The target is a protein called Tick transposon.

Target sequence: MVLRTLCSWFCIVKLDYCNALLSECPLYITNKLQKVQNAAARLVLKARKSDHVKPLLRTLHWLPIQARIDYKLCTLCHSFFSQTAPVYLSDMLNVYIPSRQLRSSSDSRMLRIPHVRTKAFGHRSFSYAAPKIWNSLPYDIRHIDSTPSFKAALKTHLFKIYLDP

Starting minibinder: DDRFEELLFELAKALENGDNIRVVQILFELLREFDETEDEEEKRRKRERFKNLFDQMKDQMSEGGKEVVEYFLELMEQ

Backbone model:
């Protein structure tokens, strides 16, 4: 369903949304968007306000808002490793290099998580959040080269994490 | 600008027809157009136009429909 896909991109692609995450309340913004998605799911499926939302989102194949953020961040990290990411995003990410002398097929494809004591800004929030979520992906998913295959595997993975009973 | 107005017109039609899937689709497209608007005065005008449509239509809407549109209004107040 086109609605399932388009909904997630509105909130993540905009730099204004990322700039709002510079505020001290990124959870506040995510919660507002989640309430909207829940109400939309109830409307589409003609569910009662008291009905649990998770089964509704599962039926619609709608990833929750946080999962959509994770999806976008991981997709951007993948594009960084594929050297197709915009320069301004690539400048915020650094490869984690283990104490190995030569690259091999055992390369971890992980990102360095910056050491930051200061207040988070939009760029710094991305610099933390993106490596953290990327590094949490299973090894097999991180090593998928094909963008379409990566996106499909990532979507399945996030669906399991957020929407499996 | 003109796209936002077209979406408002389509929203009114979808609400009259009770097409809940179409209503939700249009609301997300309206939000996208609103968020892509950089001029703050134009944003305020768009929010006001959307609120006026809701006020005109709310007597024709289901409780679920009113709830969804109210949450979208809250998003636009940011």
């Amino acid at each position: 369903m086109v609605l399932r896909t388009l909904c997630s991109w509105f909130c993540i692609v905009k730099l204004d949304y990322c700039n709002a995450l510079l505020s001290e309340c990124p959870l506040y913004i995510t919660n507002k968007l989640q309430k909207v998605q829940n109400a939309a799911a109830r409307l589409v499926l003609k569910a009662r306000k008291s009905d649990h939302v998770k089964p509704l989102l599962r039926t619609l194949h709608w990833l929750p808002i946080q999962a959509r953020i994770d999806y976008k961040l991981c997709t951007l990290c993948h594009s960084f490793f594929s050297q197709t990411a915009p320069v301004y995003l690539s400048d915020m990410l650094n490869v984690y290099i283990p104490s190995r002398q030569l690259r091999s097929s055992s390369d971890s494809r992980m990102l360095r998580i910056p050491h930051v004591r200061t207040k988070a800004f939009g760029h710094r929030s991305f610099s933390y959040a993106a490596p953290k979520i990327w590094n949490s992906l299973p090894y097999d998913i991180r090593h998928i080269d094909s963008t379409p295959s990566f996106k499909a595997a990532l979507k399945t993975h996030l669906f399991k994490i957020y929407l499996d009973p | 600008d003109d796209r936002f107005e077209e979406l408002l017109f389509e929203l009114a039609k979808a609400l009259e027809n009770g097409d809940n899937i179409r209503v939700v689709q249009i609301l997300f497209e309206l939000l996208r157009e609103f968020d892509e608007t950089e001029d703050e005065e134009e944003k305020r005008r768009k929010r006001e136009r959307f609120k006026n449509l809701f006020d005109q239509m709310k007597d024709q809407m289901s409780e679920g429909g009113k709830e969804v549109v109210e949450y979208f209004l809250e998003l636009m107040e940011q």

All structures and binding effects here are predicted by computer, not measured in a laboratory.

Is the interaction likely to be reinforced by changing binder Glu67 to Asp and Tyr71 to Ile?

Result: No, likely undermined, so the starting design remains the parent, the one to beat. In its helix 4, Glu67 forms a salt bridge with target Lys49, and Tyr71 lies against target Lys35, Val36 and Ala39. Shorter side chains may reach less well, but the variant cannot be placed reliably.

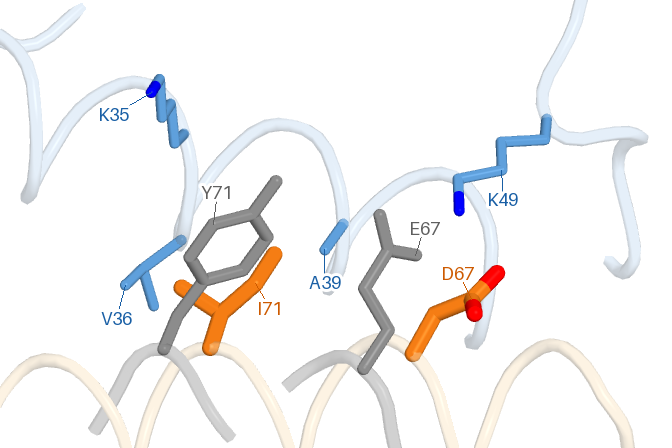
Binder Glu67 to Asp and Tyr71 to Ile (old side chains gray, new orange), with target Lys35, Val36, Ala39 and Lys49 (blue). In every panel, a dashed line is a polar contact in that particular model; the text goes by what most predictions agree on, which may be fewer bonds.

Is predicted binding worse or better with binder Arg32 to Ile and Glu36 to Tyr?

Result: Much worse, and the parent stays. Neither original helix 2 residue holds a consistent target contact, and the variant has no dependable binding position, so the contacts leave this loss unexplained.

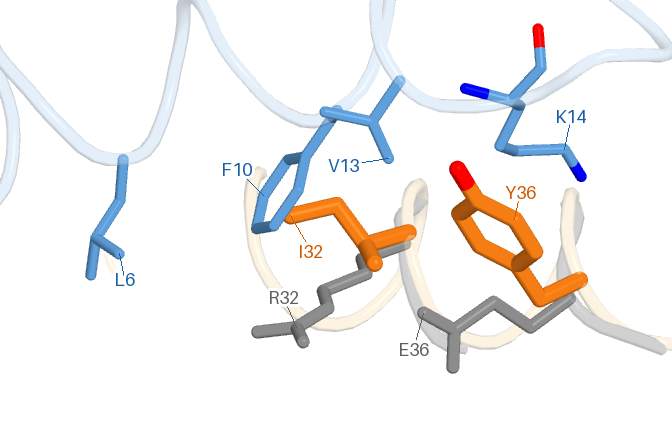
Binder Arg32 to Ile and Glu36 to Tyr, overlaid on the parent's pose, with target Phe10, Val13 and Lys14.

Would binder Phe28 to Ser and Arg32 to Leu be expected to raise or lower binding?

Result: Lower it sharply, most likely, so both are discarded. The parent's Phe28 rests against target Phe10 and Val36. Small, polar serine probably covers that greasy surface poorly, although the variant's placement is uncertain and either substitution could be responsible.

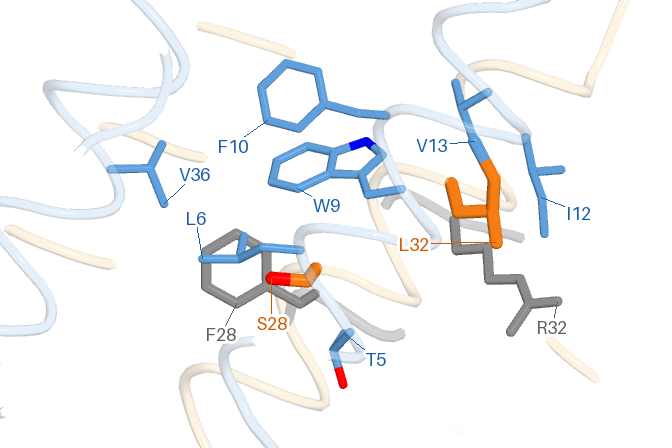
Binder Phe28 to Ser and Arg32 to Leu, with target Trp9, Phe10, Ile12 and Val36.

Judge the binder with Val23 to Thr and Val24 to Ile: does predicted binding drop?

Result: Yes, it drops, and the parent stands. Position 23 loses its faint contact with target Leu43. The larger Ile24 keeps target Ala40 but trades Val44 for Leu6 and Leu43. Farther along helix 2, new hydrophobic contacts appear while binder Asp35 loses its salt bridge to target Lys14, suggesting a less favorable seating of the helix.

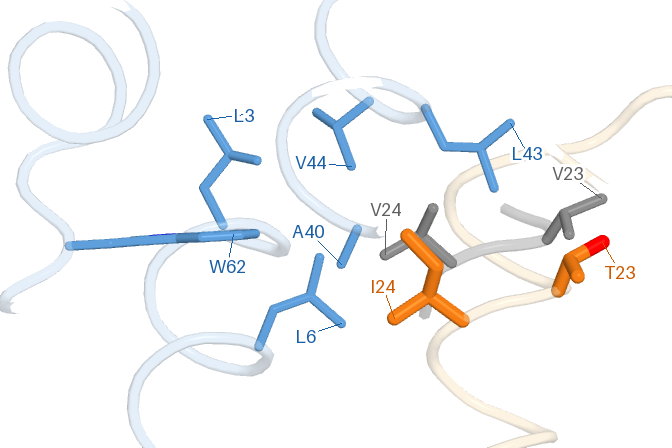
Binder Val23 to Thr and Val24 to Ile, with target Leu6, Ala40, Leu43 and Val44.

Are binder Gly65 to Lys and Tyr71 to His likely to reinforce the interaction?

Result: No, it is likely left as is, and neither is kept. Lysine only grazes target Leu43, as glycine does. Histidine's smaller ring retains target Lys35 and Val36 but gives up Ala39, so tyrosine's full reach seems dispensable.

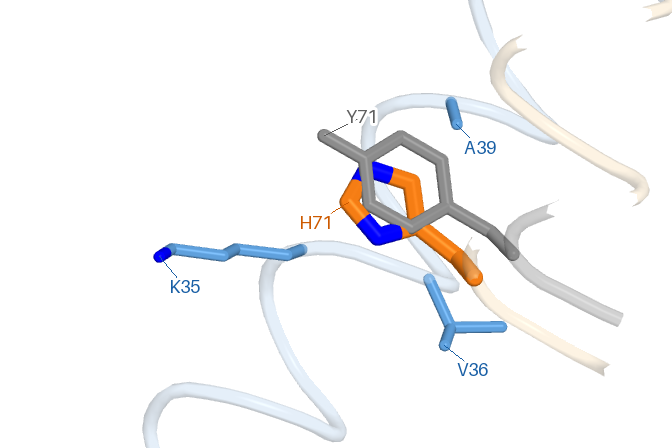
Binder Tyr71 to His, with target Lys35, Val36 and Ala39.

Is modelled binding worse or better with binder Phe28 to Tyr and Phe72 to Tyr?

Result: Neither; it is about unchanged, and the parent stays. Each ring gains a hydroxyl. Position 72 still meets target Val36, while position 28 lets go of target Phe10 and Val36. That hints that lost Phe28 packing alone does not explain the serine round.

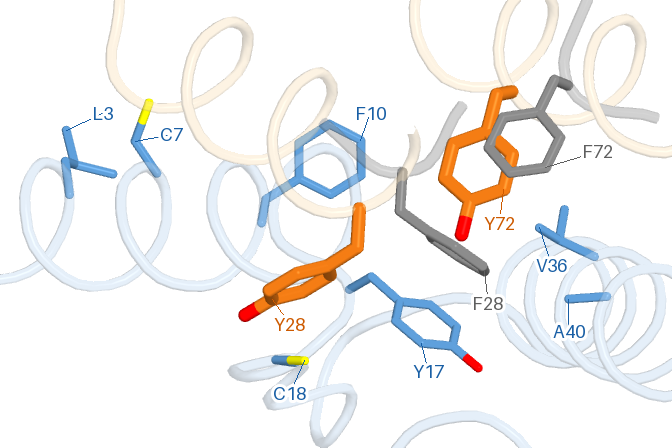
Binder Phe28 to Tyr and Phe72 to Tyr, with target Phe10, Val36 and Ala40.

Relative to the parent, would binder Arg32 to Trp and Gly64 to Met be expected to raise or lower binding?

Result: Most likely lower it a great deal, so neither carries forward. In the parent, Gly64 just brushes target Leu43 and Arg32 has no lasting partner. Both replacements add hydrophobic bulk, but without a reliable pose the cause stays open.

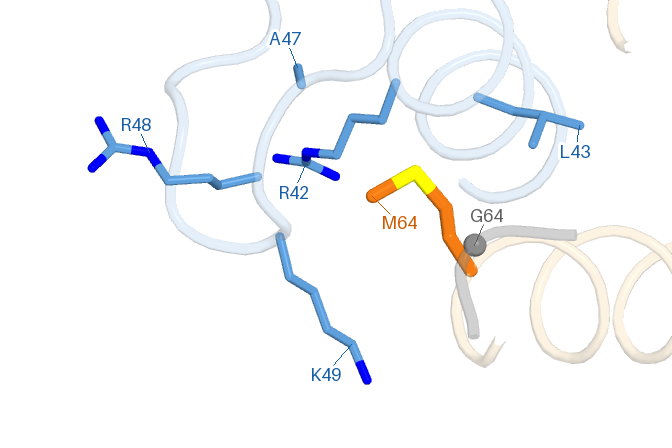
Binder Gly64 to Met, with target Arg42, Leu43 and Ala47.

Consider binder Gly64 to Arg and Gly65 to Ala: does computed binding drop?

Result: No, it climbs, and this becomes the parent. Arg64 reaches from helix 4 to target Leu43 and the loop residue Lys46, while Ala65 only skims Leu43. The added packing may help, as may replacing flexible glycines with residues that favor a helix. The gain comes despite lost packing between binder Asp35 and target Lys14, and between binder Leu75 and target Lys32.

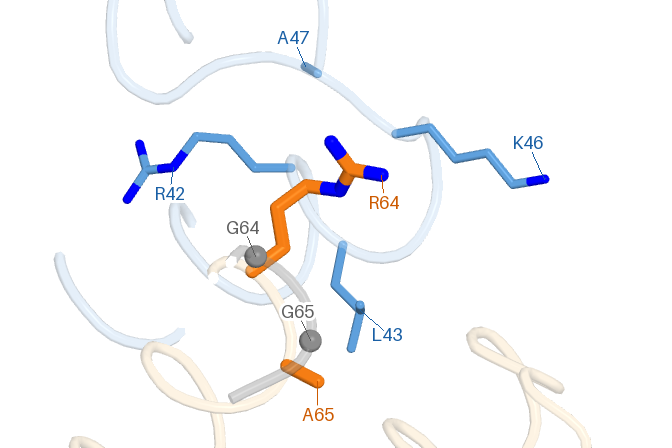
Binder Gly64 to Arg and Gly65 to Ala, with target Leu43 and Lys46.

Is the interaction likely to be strengthened by binder Gln25 to Leu and Phe72 to Trp?

Result: No, likely weakened severely, and both are dropped. Gln25 sits against target Cys7, whereas leucine only grazes target Thr5 and Leu6. Trp72 still meets target Val36. Its larger ring may be awkward to accommodate, but this round cannot separate the two effects.

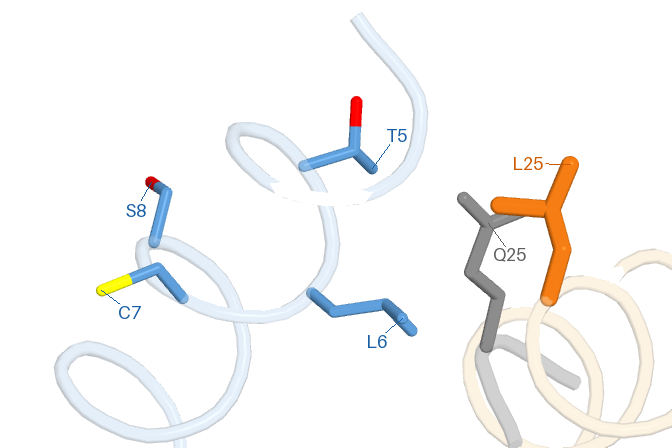
Binder Gln25 to Leu, with target Thr5, Leu6 and Cys7.

Is predicted binding worse or better with binder Phe28 to Met and Arg64 to Asn?

Result: Better, and both join the parent. Flexible Met28 settles against target Trp9, replacing phenylalanine's contacts, which by now are with target Cys11 and Ile12. Asn64 gives up target Lys46, lies against Arg42 and Leu43, and hydrogen bonds to the target backbone at Arg42 and Ala47. A short, neutral amide plausibly suits this positively charged helix end, though methionine may share the credit.

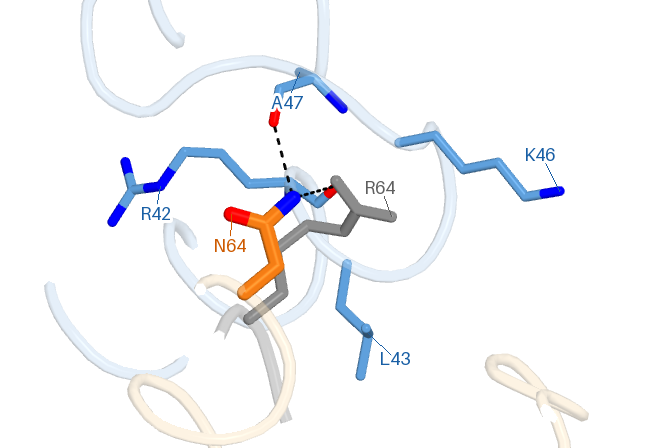
Binder Arg64 to Asn, with target Arg42, Leu43, Lys46 and Ala47.

Would binder Arg32 to Asp and Tyr71 to Trp be expected to raise or lower binding?

Result: Lower it steeply, most likely, so the parent holds. One substitution reverses a charge with no steady target partner. The other enlarges the ring lying on target Lys35, Val36 and Ala39. Either could hurt, and no trustworthy pose emerges to tell them apart.

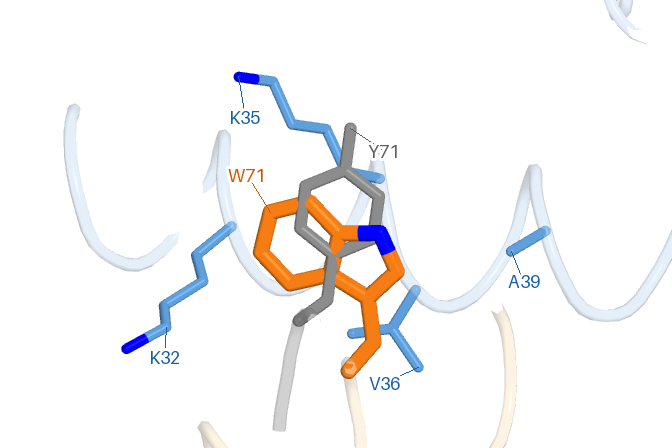
Binder Tyr71 to Trp, with target Lys35, Val36 and Ala39.

Judge binder Asp35 to Glu with Phe72 to Val: does modelled binding fall?

Result: No, it rises, giving a new parent. Asp35 has no regular partner at this stage, but glutamate, one carbon longer, touches and hydrogen bonds to target Tyr17. Val72 keeps the contact with target Val36 using less bulk, and binder Val68 switches from target Leu43 to Ala40. Longer reach and an easier fit may both contribute.

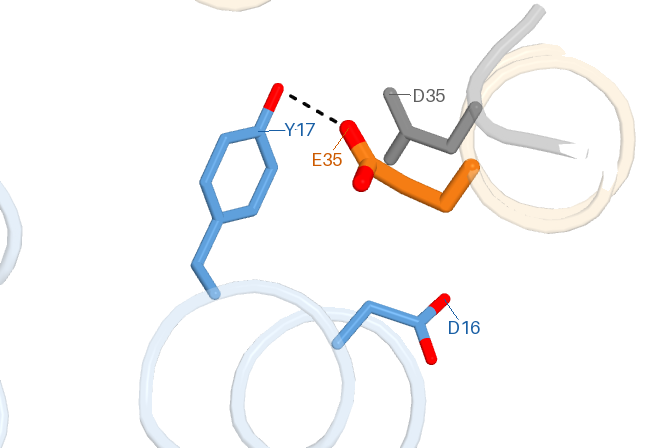
Binder Asp35 to Glu, with target Asp16 and Tyr17.

Are binder Ala65 to Asp and Val68 to His likely to reinforce the interaction?

Result: No, they likely undermine it badly, and neither is kept. Ala65 sits at the edge of target Leu43, and Val68 nestles against target Ala39 and Ala40. A charge and a larger polar ring probably suit this nonpolar patch poorly, although the variant's placement is too uncertain to confirm it.

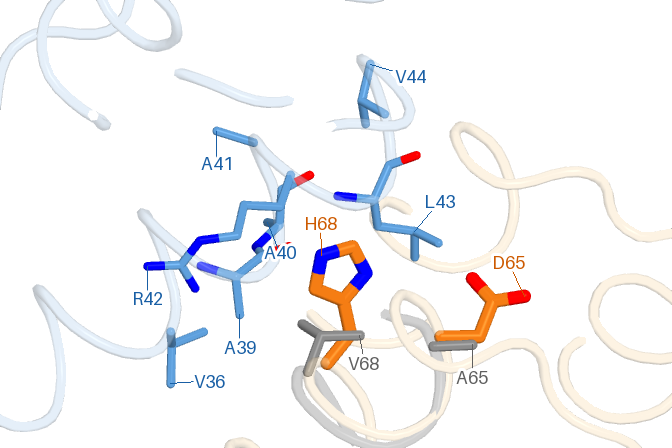
Binder Ala65 to Asp and Val68 to His, overlaid on the parent's pose, with target Ala39, Ala40 and Leu43.

Is computed binding worse or better with binder Tyr71 to Ala and Glu74 to Asp?

Result: Neither; it is roughly unchanged, so the parent remains. Alanine keeps target Val36 but loses Lys35 and Ala39. Meanwhile, Asp74 turns a glancing contact with target Lys32 into packing, a salt bridge and a backbone hydrogen bond, which may offset the missing ring.

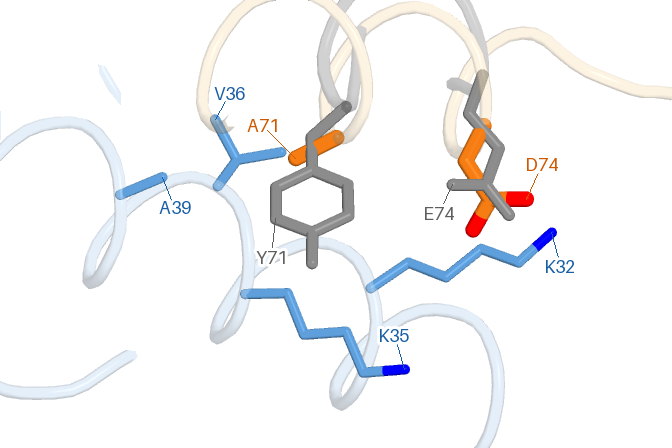
Binder Tyr71 to Ala and Glu74 to Asp, with target Lys32, Lys35, Val36 and Ala39.

Would binder Asn64 to Gln and Leu75 to Tyr be predicted to raise or lower binding?

Result: Neither; binding would likely stay about level, and the parent is retained. Glutamine preserves the hydrogen bond to target Ala47 but not the one to Arg42. Tyr75 meets only target Leu33, where leucine also covers Lys32 and Val36. The binder shifts and sheds other packing too, so the contacts do not explain the even outcome.

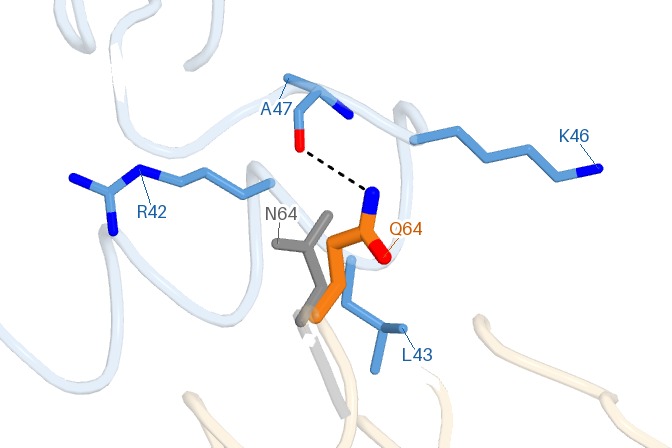
Binder Asn64 to Gln, with target Arg42, Leu43 and Ala47.

Take binder Arg32 to Lys and Glu67 to Gln: does predicted binding drop?

Result: No, it holds about steady, and neither is adopted. Lysine stays positive but exchanges arginine's packing against target Ile12, present in this parent, for a light touch on Asp16. Neutral Gln67 loses the salt bridges to target Arg42 and Lys49, suggesting that they add little net strength.

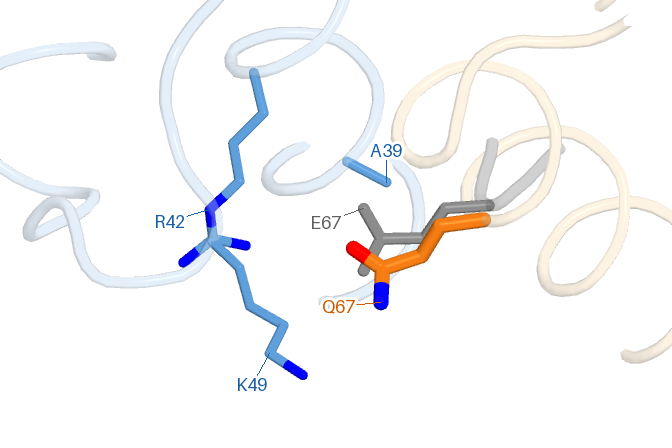
Binder Glu67 to Gln, with target Ala39, Arg42 and Lys49.

Is the interaction likely to be reinforced by binder Glu35 to Asp and Leu75 to Met?

Result: No, likely left as is, and the parent stays. Aspartate loses the hydrogen bond to target Tyr17, while methionine keeps target Lys32 and Leu33 but not Val36. The Tyr17 bond therefore may not be the main source of the earlier gain.

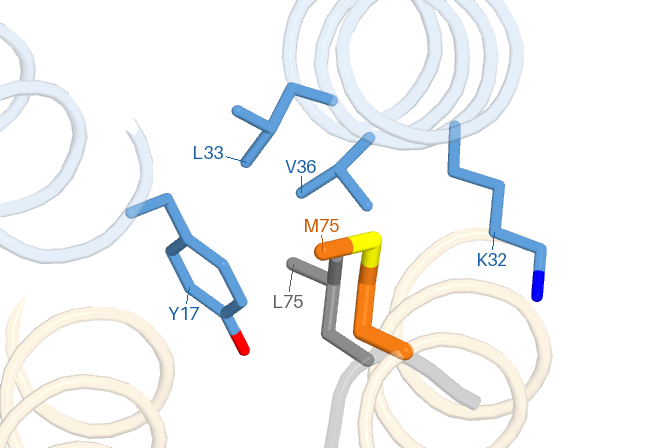
Binder Leu75 to Met, with target Lys32, Leu33 and Val36.

The best design comes from round 12 and is predicted to bind far better than the start. It carries Phe28 to Met, Asp35 to Glu, Gly64 to Asn, Gly65 to Ala and Phe72 to Val.

Final sequence: DDRFEELLFELAKALENGDNIRVVQILMELLREFEETEDEEEKRRKRERFKNLFDQMKDQMSENAKEVVEYVLELMEQ

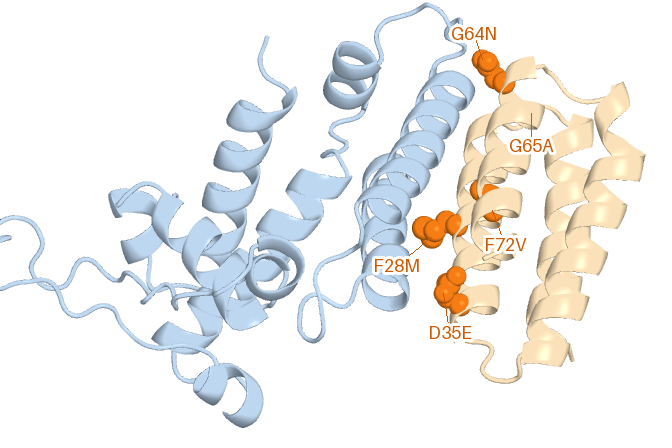
The final complex, with the target pale blue, the binder pale orange and the substituted side chains as orange spheres.

The predictions favor a binder that covers target Val36, Ala39, Ala40 and Val44 with compact hydrophobic side chains: valines at binder positions 24, 68 and 72. Around these, binder Val23 meets target Leu43, Gln25 meets target Leu6, and Met28 meets target Trp9. Short amides at binder positions 20 and 64 hydrogen bond to the target backbone, with a small alanine at 65. Binder Glu35, Glu67, Tyr71 and Leu75 extend the interface, but each tolerates some substitution.

Because substitutions always come in pairs, the warnings are tentative. The predictions favor keeping a positive side chain at binder position 32, avoiding tryptophan at 71 and 72, and not combining an acid at 65 with a bulky polar ring at 68.